# Mutations in an antibody Fv modelled against bacterial ammonia monooxygenase

Target, ammonia monooxygenase (possibly a single domain): MAKLMEIINGKTFSHIFFCPGCQCGHGVNVKPDNQAPVWTLVGTLDNPTVQPSIRVQSGNEHGPTVCHSFITDGKIQFLSDCTHALAGQTVELPDMDD

Starting Fv: VH: QVQLVQSGAEVKKPGSSVKVSCKASGGSLSDMGISWVRQAPGQGLEWMGWILPGLDITNYAQKFQGRVIITADESSNTAYMELNSLKSEDTAVYYCAKSFFKILSPGSFLFRQIFDIWGQGTMVTVSS VL: DIVLTQTPLSLPVSLGDQASISCRSSQSLLSSNGENRLHWYLQKPGQSPKLLIYKASNRFSGVPDRFSGSGSGTDFTLKISRVEAEDLGVYFCSQSSKMTTVTFGAGTKLELK

Folding the sequences together gives this model.
Amino acid sequence: MAKLMEIINGKTFSHIFFCPGCQCGHGVNVKPDNQAPVWTLVGTLDNPTVQPSIRVQSGNEHGPTVCHSFITDGKIQFLSDCTHALAGQTVELPDMDD
Amino acid sequence: QVQLVQSGAEVKKPGSSVKVSCKASGGSLSDMGISWVRQAPGQGLEWMGWILPGLDITNYAQKFQGRVIITADESSNTAYMELNSLKSEDTAVYYCAKSFFKILSPGSFLFRQIFDIWGQGTMVTVSS
Amino acid sequence: DIVLTQTPLSLPVSLGDQASISCRSSQSLLSSNGENRLHWYLQKPGQSPKLLIYKASNRFSGVPDRFSGSGSGTDFTLKISRVEAEDLGVYFCSQSSKMTTVTFGAGTKLELK
């Protein structure tokens, strides 16, 4: 089952995934021609490695939120600066619908 | 309140194409997902694909890959479904349906395939 | 693909009866956050489908409390405690456990005896 979904004509994201820490979708871009930061994707969509780390900063009614992770060989490693319950843990990257 | 209004019934010959429109009111297409679902006479519901106009992405059911094109025009707040190479078994009512979608931040979005608003349906008849 | 099997396909009732409709999934619909990605729709004759229950057990806005959903993983049930004439039609379960695909059950027709 694919852990990343490719977006053929995406302008901001070239790929999206479901983040189990944030319980929402995140995106990355691997296309150098897009007006967005550029990551490197290796492996398959079922077993991806994305480099460098992915840091998503946002906010809610309770203050700033941070999700900071590495995706390696189909697993997602959350760094300790995450503001969600999976901070510091490594889990399988779920399929897109999780 | 969001409403979805579809284009009128169509009669088509085998081998031709049809393009059905779905105009949204009461909300922007950028704040929703749109799925297309069909129902052959006396049959159940069959999901065809979705579009997320706010992210400019589409996904198609494997059965329709290569025959269906789903698009959106944000200036007219209208989504479209085009089905090519029509056959008699494509005779059906075609629905558009709204799902939940919201961009939360530049790197985050919410998407749930729960269809809370449906268009009225468009009958497409394919006969030789 | 995830297959949803509804039983029965036809359910004859008298008004006031309790009705129970089953939906079984070929794969678990329980997500990692504890949500069951299984939804119920009613299509009355000549109408578009309408959402009744989402995430297995949550009634959508405006749905009477005589409708209840239950179940987890692969086995789900929709119950109607006292069937009214406006409840007649075809009930579909739907799964959304994968962002890339949606499937529907074949439908259960609730009809008068």

The site comprised the strand residues Phe13, Ile16–Phe18, Gln23–Gly27 and Arg55–Ser58, with loop residues including Met5, Ile7, Trp39 and the acidic tail, Asp95–Asp98. Initially, CDR-H3 lay along Gly25–Gly27, CDR-H2 covered Met5, Ile7 and Phe13, and the light chain reached Gln23 and the tail.

All structures and binding outcomes here were computed, and none was measured experimentally. Binder residues carry H: (heavy) or L: (light) and are numbered sequentially along each chain; target residues have no prefix. Each variant was compared with the parent sequence, the best design up to that point.

## 1. H:Pro106 to Val

Mutating H:Pro106 to Val in CDR-H3 was predicted to be harmless but no improvement, so the parent sequence stayed. Proline had no stable target contact, and valine only grazed Val56 and Gln57, while H:Asn59 lost Met5.

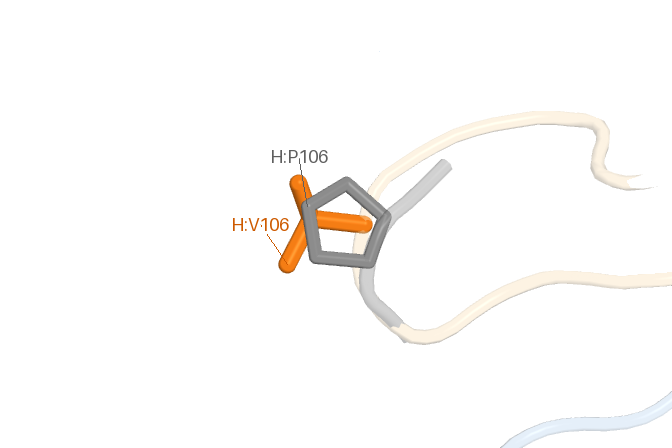
H:Pro106 to Val, with no target residue near enough to draw; close-ups show old side chains in gray, new ones in orange and target residues in blue. Only one of the repeated predictions is pictured each time, with dashes for its possible hydrogen bonds; the discussion ignores those that don't recur across predictions.

## 2. H:Phe109 to Val

With H:Phe109 changed to Val in CDR-H3, the variant was much less likely to bind, by the model, and was dropped. Phenylalanine had rested against Ile16, Gly25 and His26, with a backbone hydrogen bond to Gly25. The variant could not be placed reliably, suggesting that a short, branched side chain could not replace the flat ring.

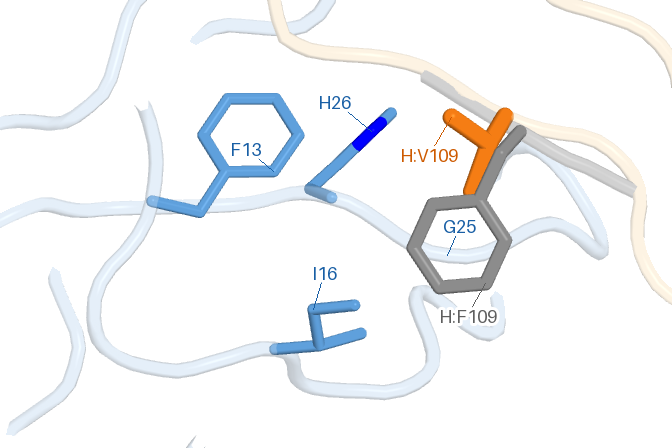
H:Phe109 to Val beside Phe13, Ile16, Gly25 and His26.

## 3. L:Lys98 to Tyr

L:Lys98 to Tyr, in CDR-L3, was computed to be highly favorable and entered the parent sequence. Lysine had formed a salt bridge with Asp95. Tyrosine instead lay against Phe18, Pro94 and Asp98, and its backbone hydrogen-bonded to those of Met96 and Asp98. Neighboring light-chain residues also gained tail contacts, so the ring probably held the tail better than the ion pair had.

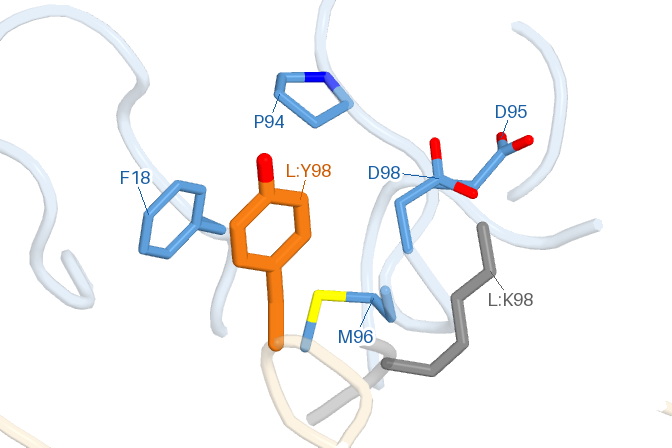
L:Lys98 to Tyr near Phe18, Pro94, Asp95, Met96 and Asp98, with the old binder superimposed on the new pose.

## 4. H:Leu110 to Pro, L:Tyr98 to Glu, L:Met99 to Leu

Together, H:Leu110 to Pro (CDR-H3), L:Tyr98 to Glu and L:Met99 to Leu (CDR-L3) came out far behind in the prediction and were discarded. The pose shifted. Proline lost leucine's light contact with Gln23 and Cys24, and glutamate kept none of tyrosine's contacts. L:Leu99 touched Phe18 and Met96 but lacked the backbone bond to Met96. An acid beside the acidic tail was a plausible cause, though not isolated.

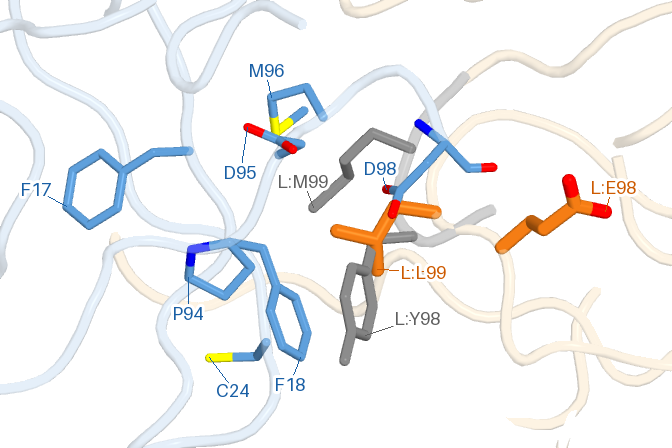
L:Met99 to Leu and L:Tyr98 to Glu near Phe18 and Pro94–Met96.

## 5. H:Phe109 to Trp, L:Arg37 to Thr, L:Thr101 to Ile

The variant combining H:Phe109 to Trp, L:Arg37 to Thr (CDR-L1) and L:Thr101 to Ile (CDR-L3) was expected to be a much weaker binder and was not kept. Tryptophan spread onto Phe13, His26 and Gly27, but H:Gly107 lost its backbone bond to Gly27. The light-chain mutations removed contacts with Asp98 and Asp97, respectively. Either region could have been responsible.

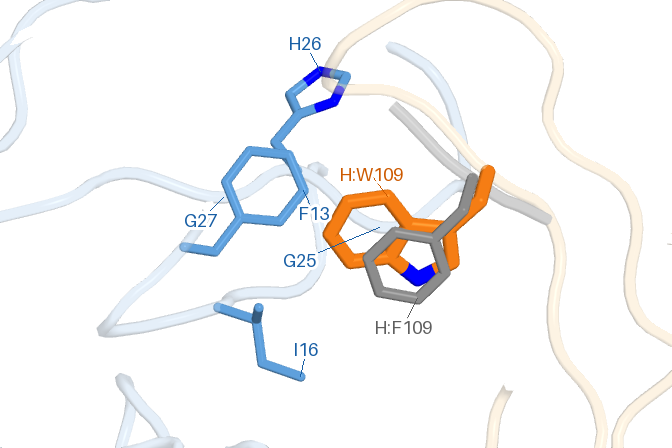
H:Phe109 to Trp among Phe13, Ile16 and Gly25–Gly27.

## 6. H:Ser105 to Thr, H:Phe109 to Ile, L:Tyr98 to Thr

H:Ser105 to Thr (CDR-H3), H:Phe109 to Ile and L:Tyr98 to Thr were jointly predicted to be very harmful and were rejected. No dependable pose emerged. Serine had contacted Gln57 and Ser58, and the rings had covered Ile16, Gly25 and the tail. Losing both aromatics probably mattered, although the effects could not be separated.

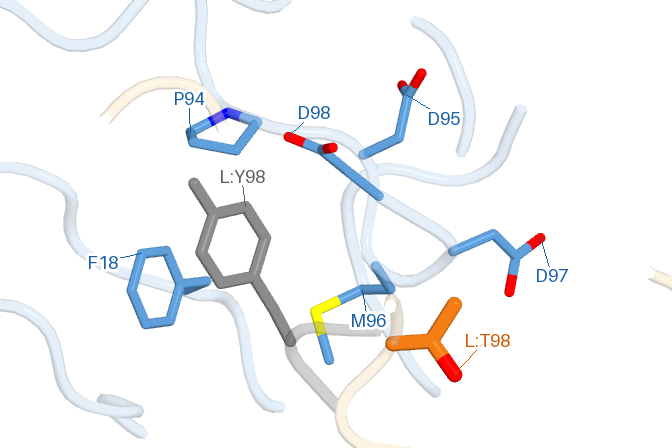
L:Tyr98 to Thr beside Phe18 and Pro94–Asp98.

## 7. L:Ser97 to Asp

Changing L:Ser97 to Asp in CDR-L3 was computed to be strongly unfavorable, leaving the parent sequence unchanged. Aspartate touched Asp97, as serine had, but hydrogen bonds from L:Thr100 to Asp97 and from H:Ser105 to Gln57 disappeared. The added charge may have unsettled the acidic tail.

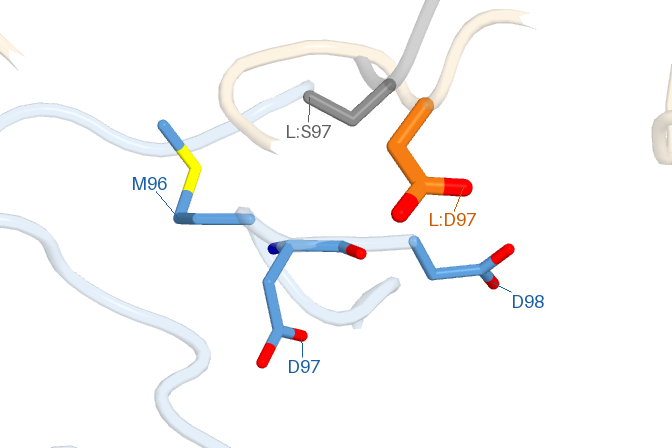
L:Ser97 to Asp next to Met96, Asp97 and Asp98.

## 8. H:Leu55 to Thr

H:Leu55 to Thr, in CDR-H2, fell far behind in the prediction and was set aside. Leucine had only brushed Phe13, and threonine made no lasting contact. Hydrophobic cover may have mattered here, but so small a contact change did not explain the size of the effect.

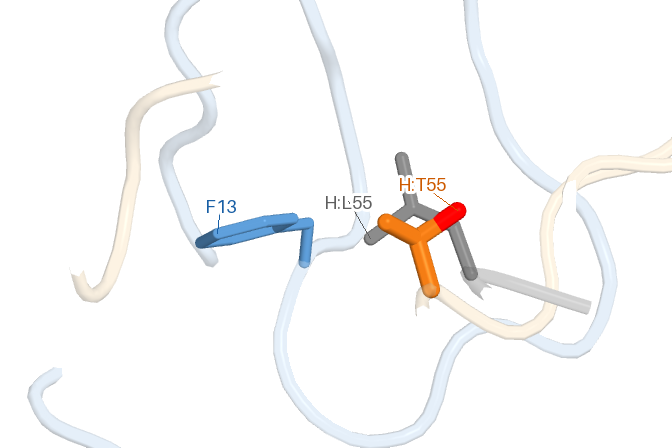
H:Leu55 to Thr near Phe13.

## 9. H:Leu104 to Val, H:Ser105 to Tyr, L:Ser97 to Gln

Combining H:Leu104 to Val (CDR-H3), H:Ser105 to Tyr and L:Ser97 to Gln gave a variant far less likely to bind, by the model; it was dropped. The shorter valine lost Cys24, tyrosine kept Ser58 without serine's bond to Gln57, and glutamine only skimmed Met96 and Asp97. H:Arg112 also lost Gln23, and L:Tyr98 lost Phe18. No single mutation could be blamed.

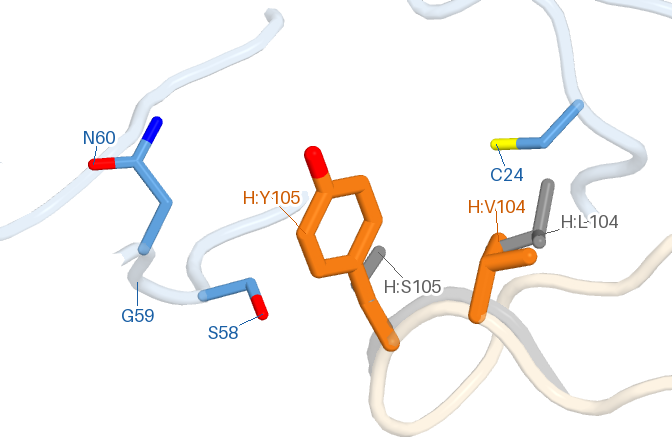
H:Ser105 to Tyr and H:Leu104 to Val near Cys24 and Ser58–Asn60, with the old binder superimposed on the new pose.

## 10. H:Ser105 to Tyr

Alone, H:Ser105 to Tyr was expected to give a weaker binder and was not retained. Tyrosine exchanged serine's hydrogen bond to the Gln57 backbone for one to Gly59, and lay against Ser58 and Gly59. Contacts were also gained elsewhere, so the interface did not readily explain the decline.

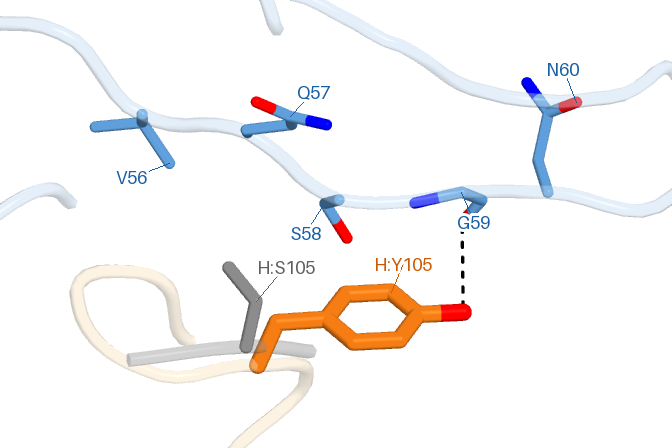
H:Ser105 to Tyr alongside Val56–Asn60.

## 11. L:Tyr98 to Ala

The prediction for L:Tyr98 to Ala was strongly unfavorable, and tyrosine stayed. Alanine lost the packing against Phe18, Pro94 and Asp98 along with the backbone bonds, and L:Met99 lost its bond to Met96. The ring therefore appeared to support the surrounding main-chain pairing.

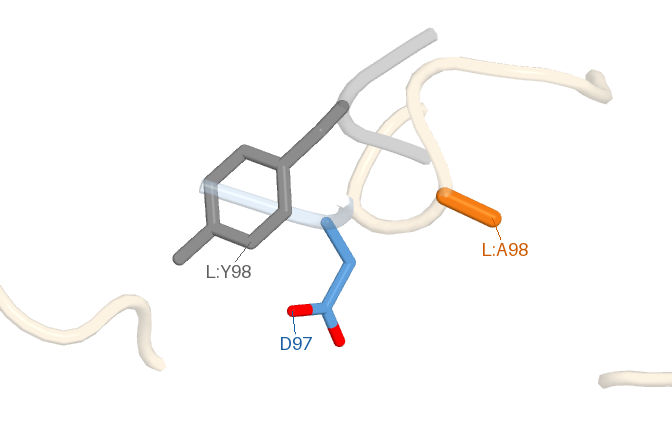
L:Tyr98 to Ala near Asp97, with the old binder superimposed on the new pose.

## 12. H:Arg112 to Pro

In CDR-H3, H:Arg112 to Pro was predicted to be very harmful and was discarded. Arginine's hydrogen bond to the Gln23 backbone vanished, the pose moved, and H:Trp50 lost Met5. Proline cannot donate a hydrogen bond and restricts the backbone, so it may also have reshaped the loop.

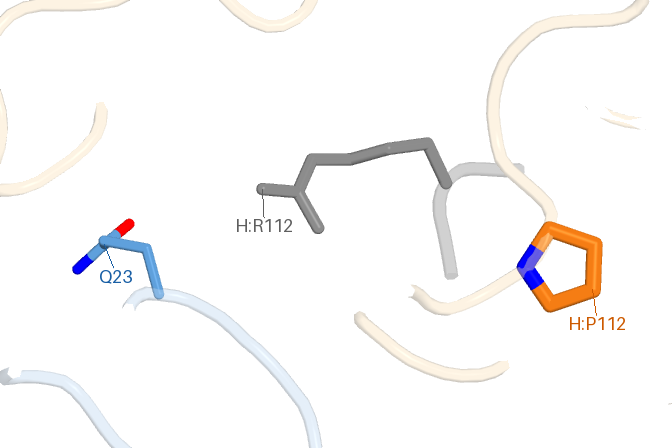
H:Arg112 to Pro beside Gln23.

## 13. L:Ser97 to Arg

The L:Ser97 to Arg variant came out far behind in the prediction and was rejected. Arginine turned serine's contact with Asp97 into a salt bridge, but L:Tyr98 lost Phe18 and its backbone bond to Met96, and H:Arg112 lost Gln23. Charge of either sign here seemed to disturb neighboring interactions.

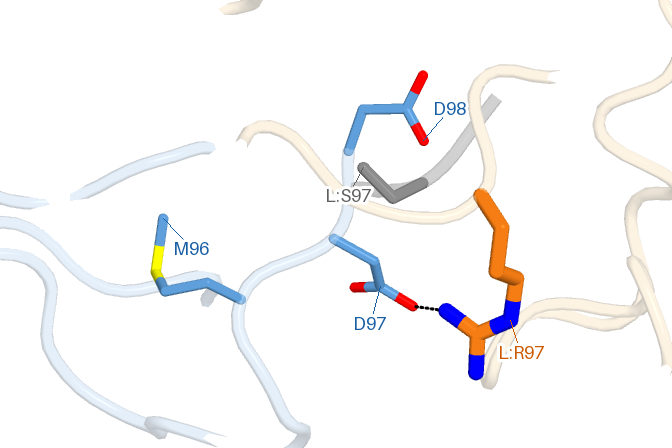
L:Ser97 to Arg next to Met96, Asp97 and Asp98.

## 14. H:Ile57 to Phe

H:Ile57 to Phe, in CDR-H2, was computed to be neutral and was not adopted. Phenylalanine kept isoleucine's contact with Ile7 and added Met5 and Ile16, while H:Trp50 lost Met5. The larger ring may simply have redistributed packing across this hydrophobic patch.

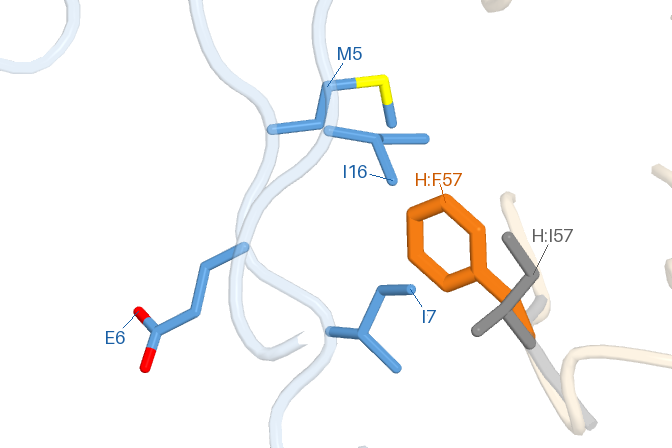
H:Ile57 to Phe among Met5, Glu6, Ile7 and Ile16.

## 15. H:Ser28 to Thr, H:Gly33 to Ala, H:Gly107 to Gln

H:Ser28 to Thr and H:Gly33 to Ala (CDR-H1), with H:Gly107 to Gln (CDR-H3), were predicted to be helpful, and all joined the parent sequence. Neither CDR-H1 position had steady target contact before or after. Glutamine kept glycine's backbone bond to Gly27, lost that to His26 and reached Val56. H:Phe109 gained Phe13, while H:Ser105 lost its bond to Gln57. Added packing or firmer loops could have contributed, but no mutation was tested alone.

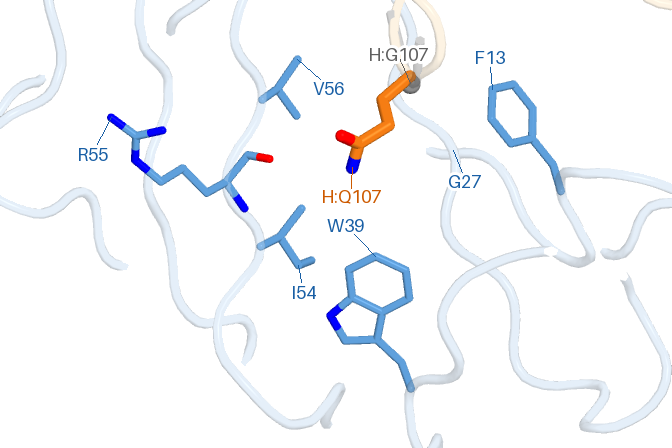
H:Gly107 to Gln near Phe13, Gly27, Trp39 and Ile54–Val56.

## 16. H:Leu104 to Phe

With H:Leu104 mutated to Phe, the variant was less likely to bind, by the model, and leucine was kept. The ring still touched Cys24, but the backbone bond to Ser58 was lost. The tail contacts also rearranged, with L:Tyr98 losing Pro94 and Asp98. Leucine's shape probably fitted this position better.

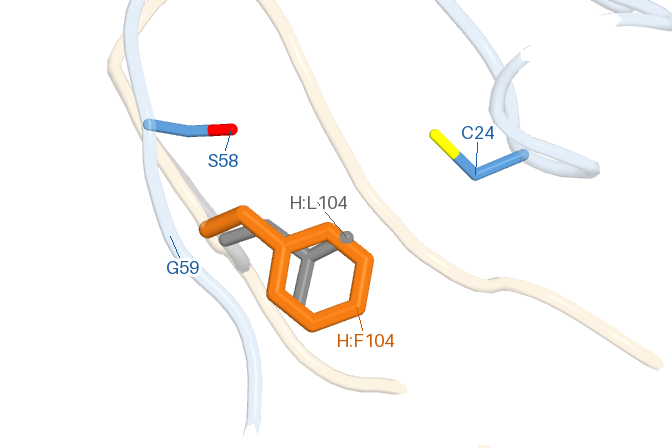
H:Leu104 to Phe near Cys24, Ser58 and Gly59.

## 17. L:Arg37 to Tyr

L:Arg37 to Tyr came out behind in the prediction and was not carried forward. Arginine had lain against Asp98, whereas tyrosine found no steady partner. L:Tyr98 lost Pro94 and Asp98, and H:Arg112 lost its Gln23 bond. A long, positive side chain plausibly suited this polar, acidic region better.

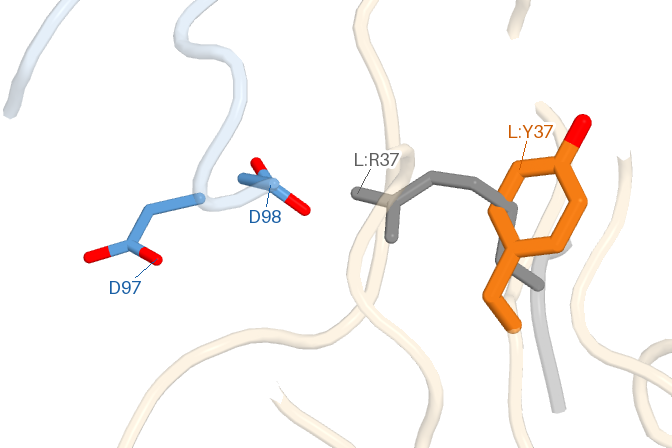
L:Arg37 to Tyr near Asp97 and Asp98.

## 18. L:Ser97 to Tyr

L:Ser97 to Tyr was expected to give a stronger binder and was adopted. Unlike serine, which had touched Asp97, tyrosine made no stable target contact. L:Arg37 gained a hydrogen bond to Gln23 and H:Phe109 gained His26, but L:Tyr98 lost Phe18 and Pro94, H:Gln107 lost Val56, and L:Asp1 approached the like-charged Asp98. These mixed changes did not explain the gain, which may have been indirect.

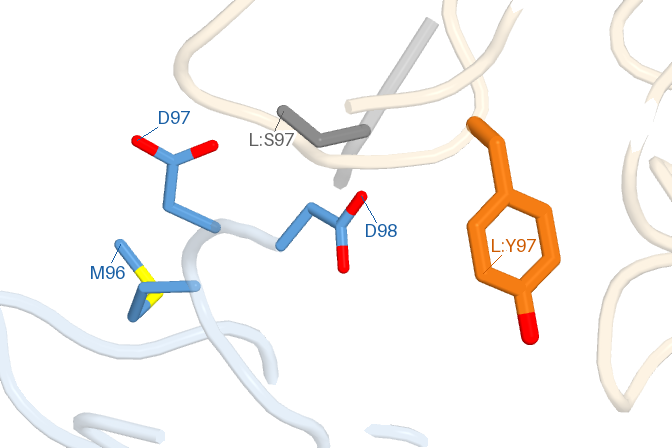
L:Ser97 to Tyr next to Met96, Asp97 and Asp98.

## Final design and what the predictions favored

Best design overall: VH: QVQLVQSGAEVKKPGSSVKVSCKASGGTLSDMAISWVRQAPGQGLEWMGWILPGLDITNYAQKFQGRVIITADESSNTAYMELNSLKSEDTAVYYCAKSFFKILSPQSFLFRQIFDIWGQGTMVTVSS VL: DIVLTQTPLSLPVSLGDQASISCRSSQSLLSSNGENRLHWYLQKPGQSPKLLIYKASNRFSGVPDRFSGSGSGTDFTLKISRVEAEDLGVYFCSQSYYMTTVTFGAGTKLELK

This Fv carried H:Thr28, H:Ala33, H:Gln107, L:Tyr97 and L:Tyr98. It came out far ahead of the start in the prediction, with a confidently modelled interface.

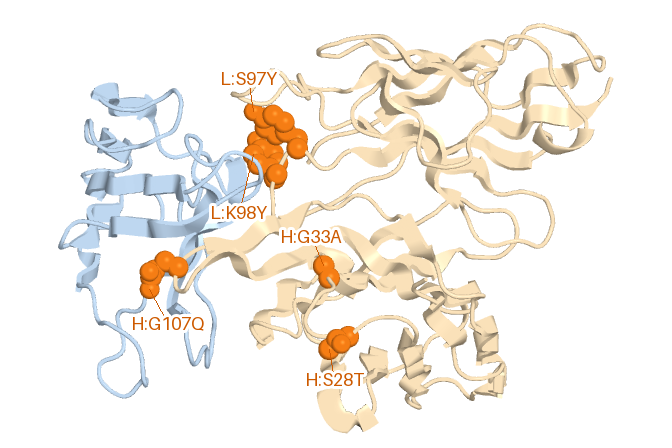
The final complex, with the target in pale blue, the binder in pale orange and side chains differing from the start as orange spheres.

The predictions favored an aromatic residue at each of two anchors. H:Phe109 covered Phe13, Ile16, Gly25 and His26, while its backbone and that of H:Gln107 paired with the Gly25–Gly27 strand. L:Tyr98 lay along Asp95–Asp98, with L:Met99 and L:Thr100 holding Met96.

Around these anchors, the model preferred leucine at H:55 and H:104, against Phe13 and Cys24, and accepted either isoleucine or phenylalanine at H:57, over Ile7. Gln23 called for hydrogen-bonding partners, supplied by H:Arg112, L:Ser32, L:Asn33 and L:Arg37. At L:97, the uncharged tyrosine was preferred.

The predictions argued against small side chains at either anchor, charge at L:97, proline at H:112, and aromatic rings at H:104, H:105 or L:37. Despite the tail's acidity, they favored packing against it over forming salt bridges from CDR-L3.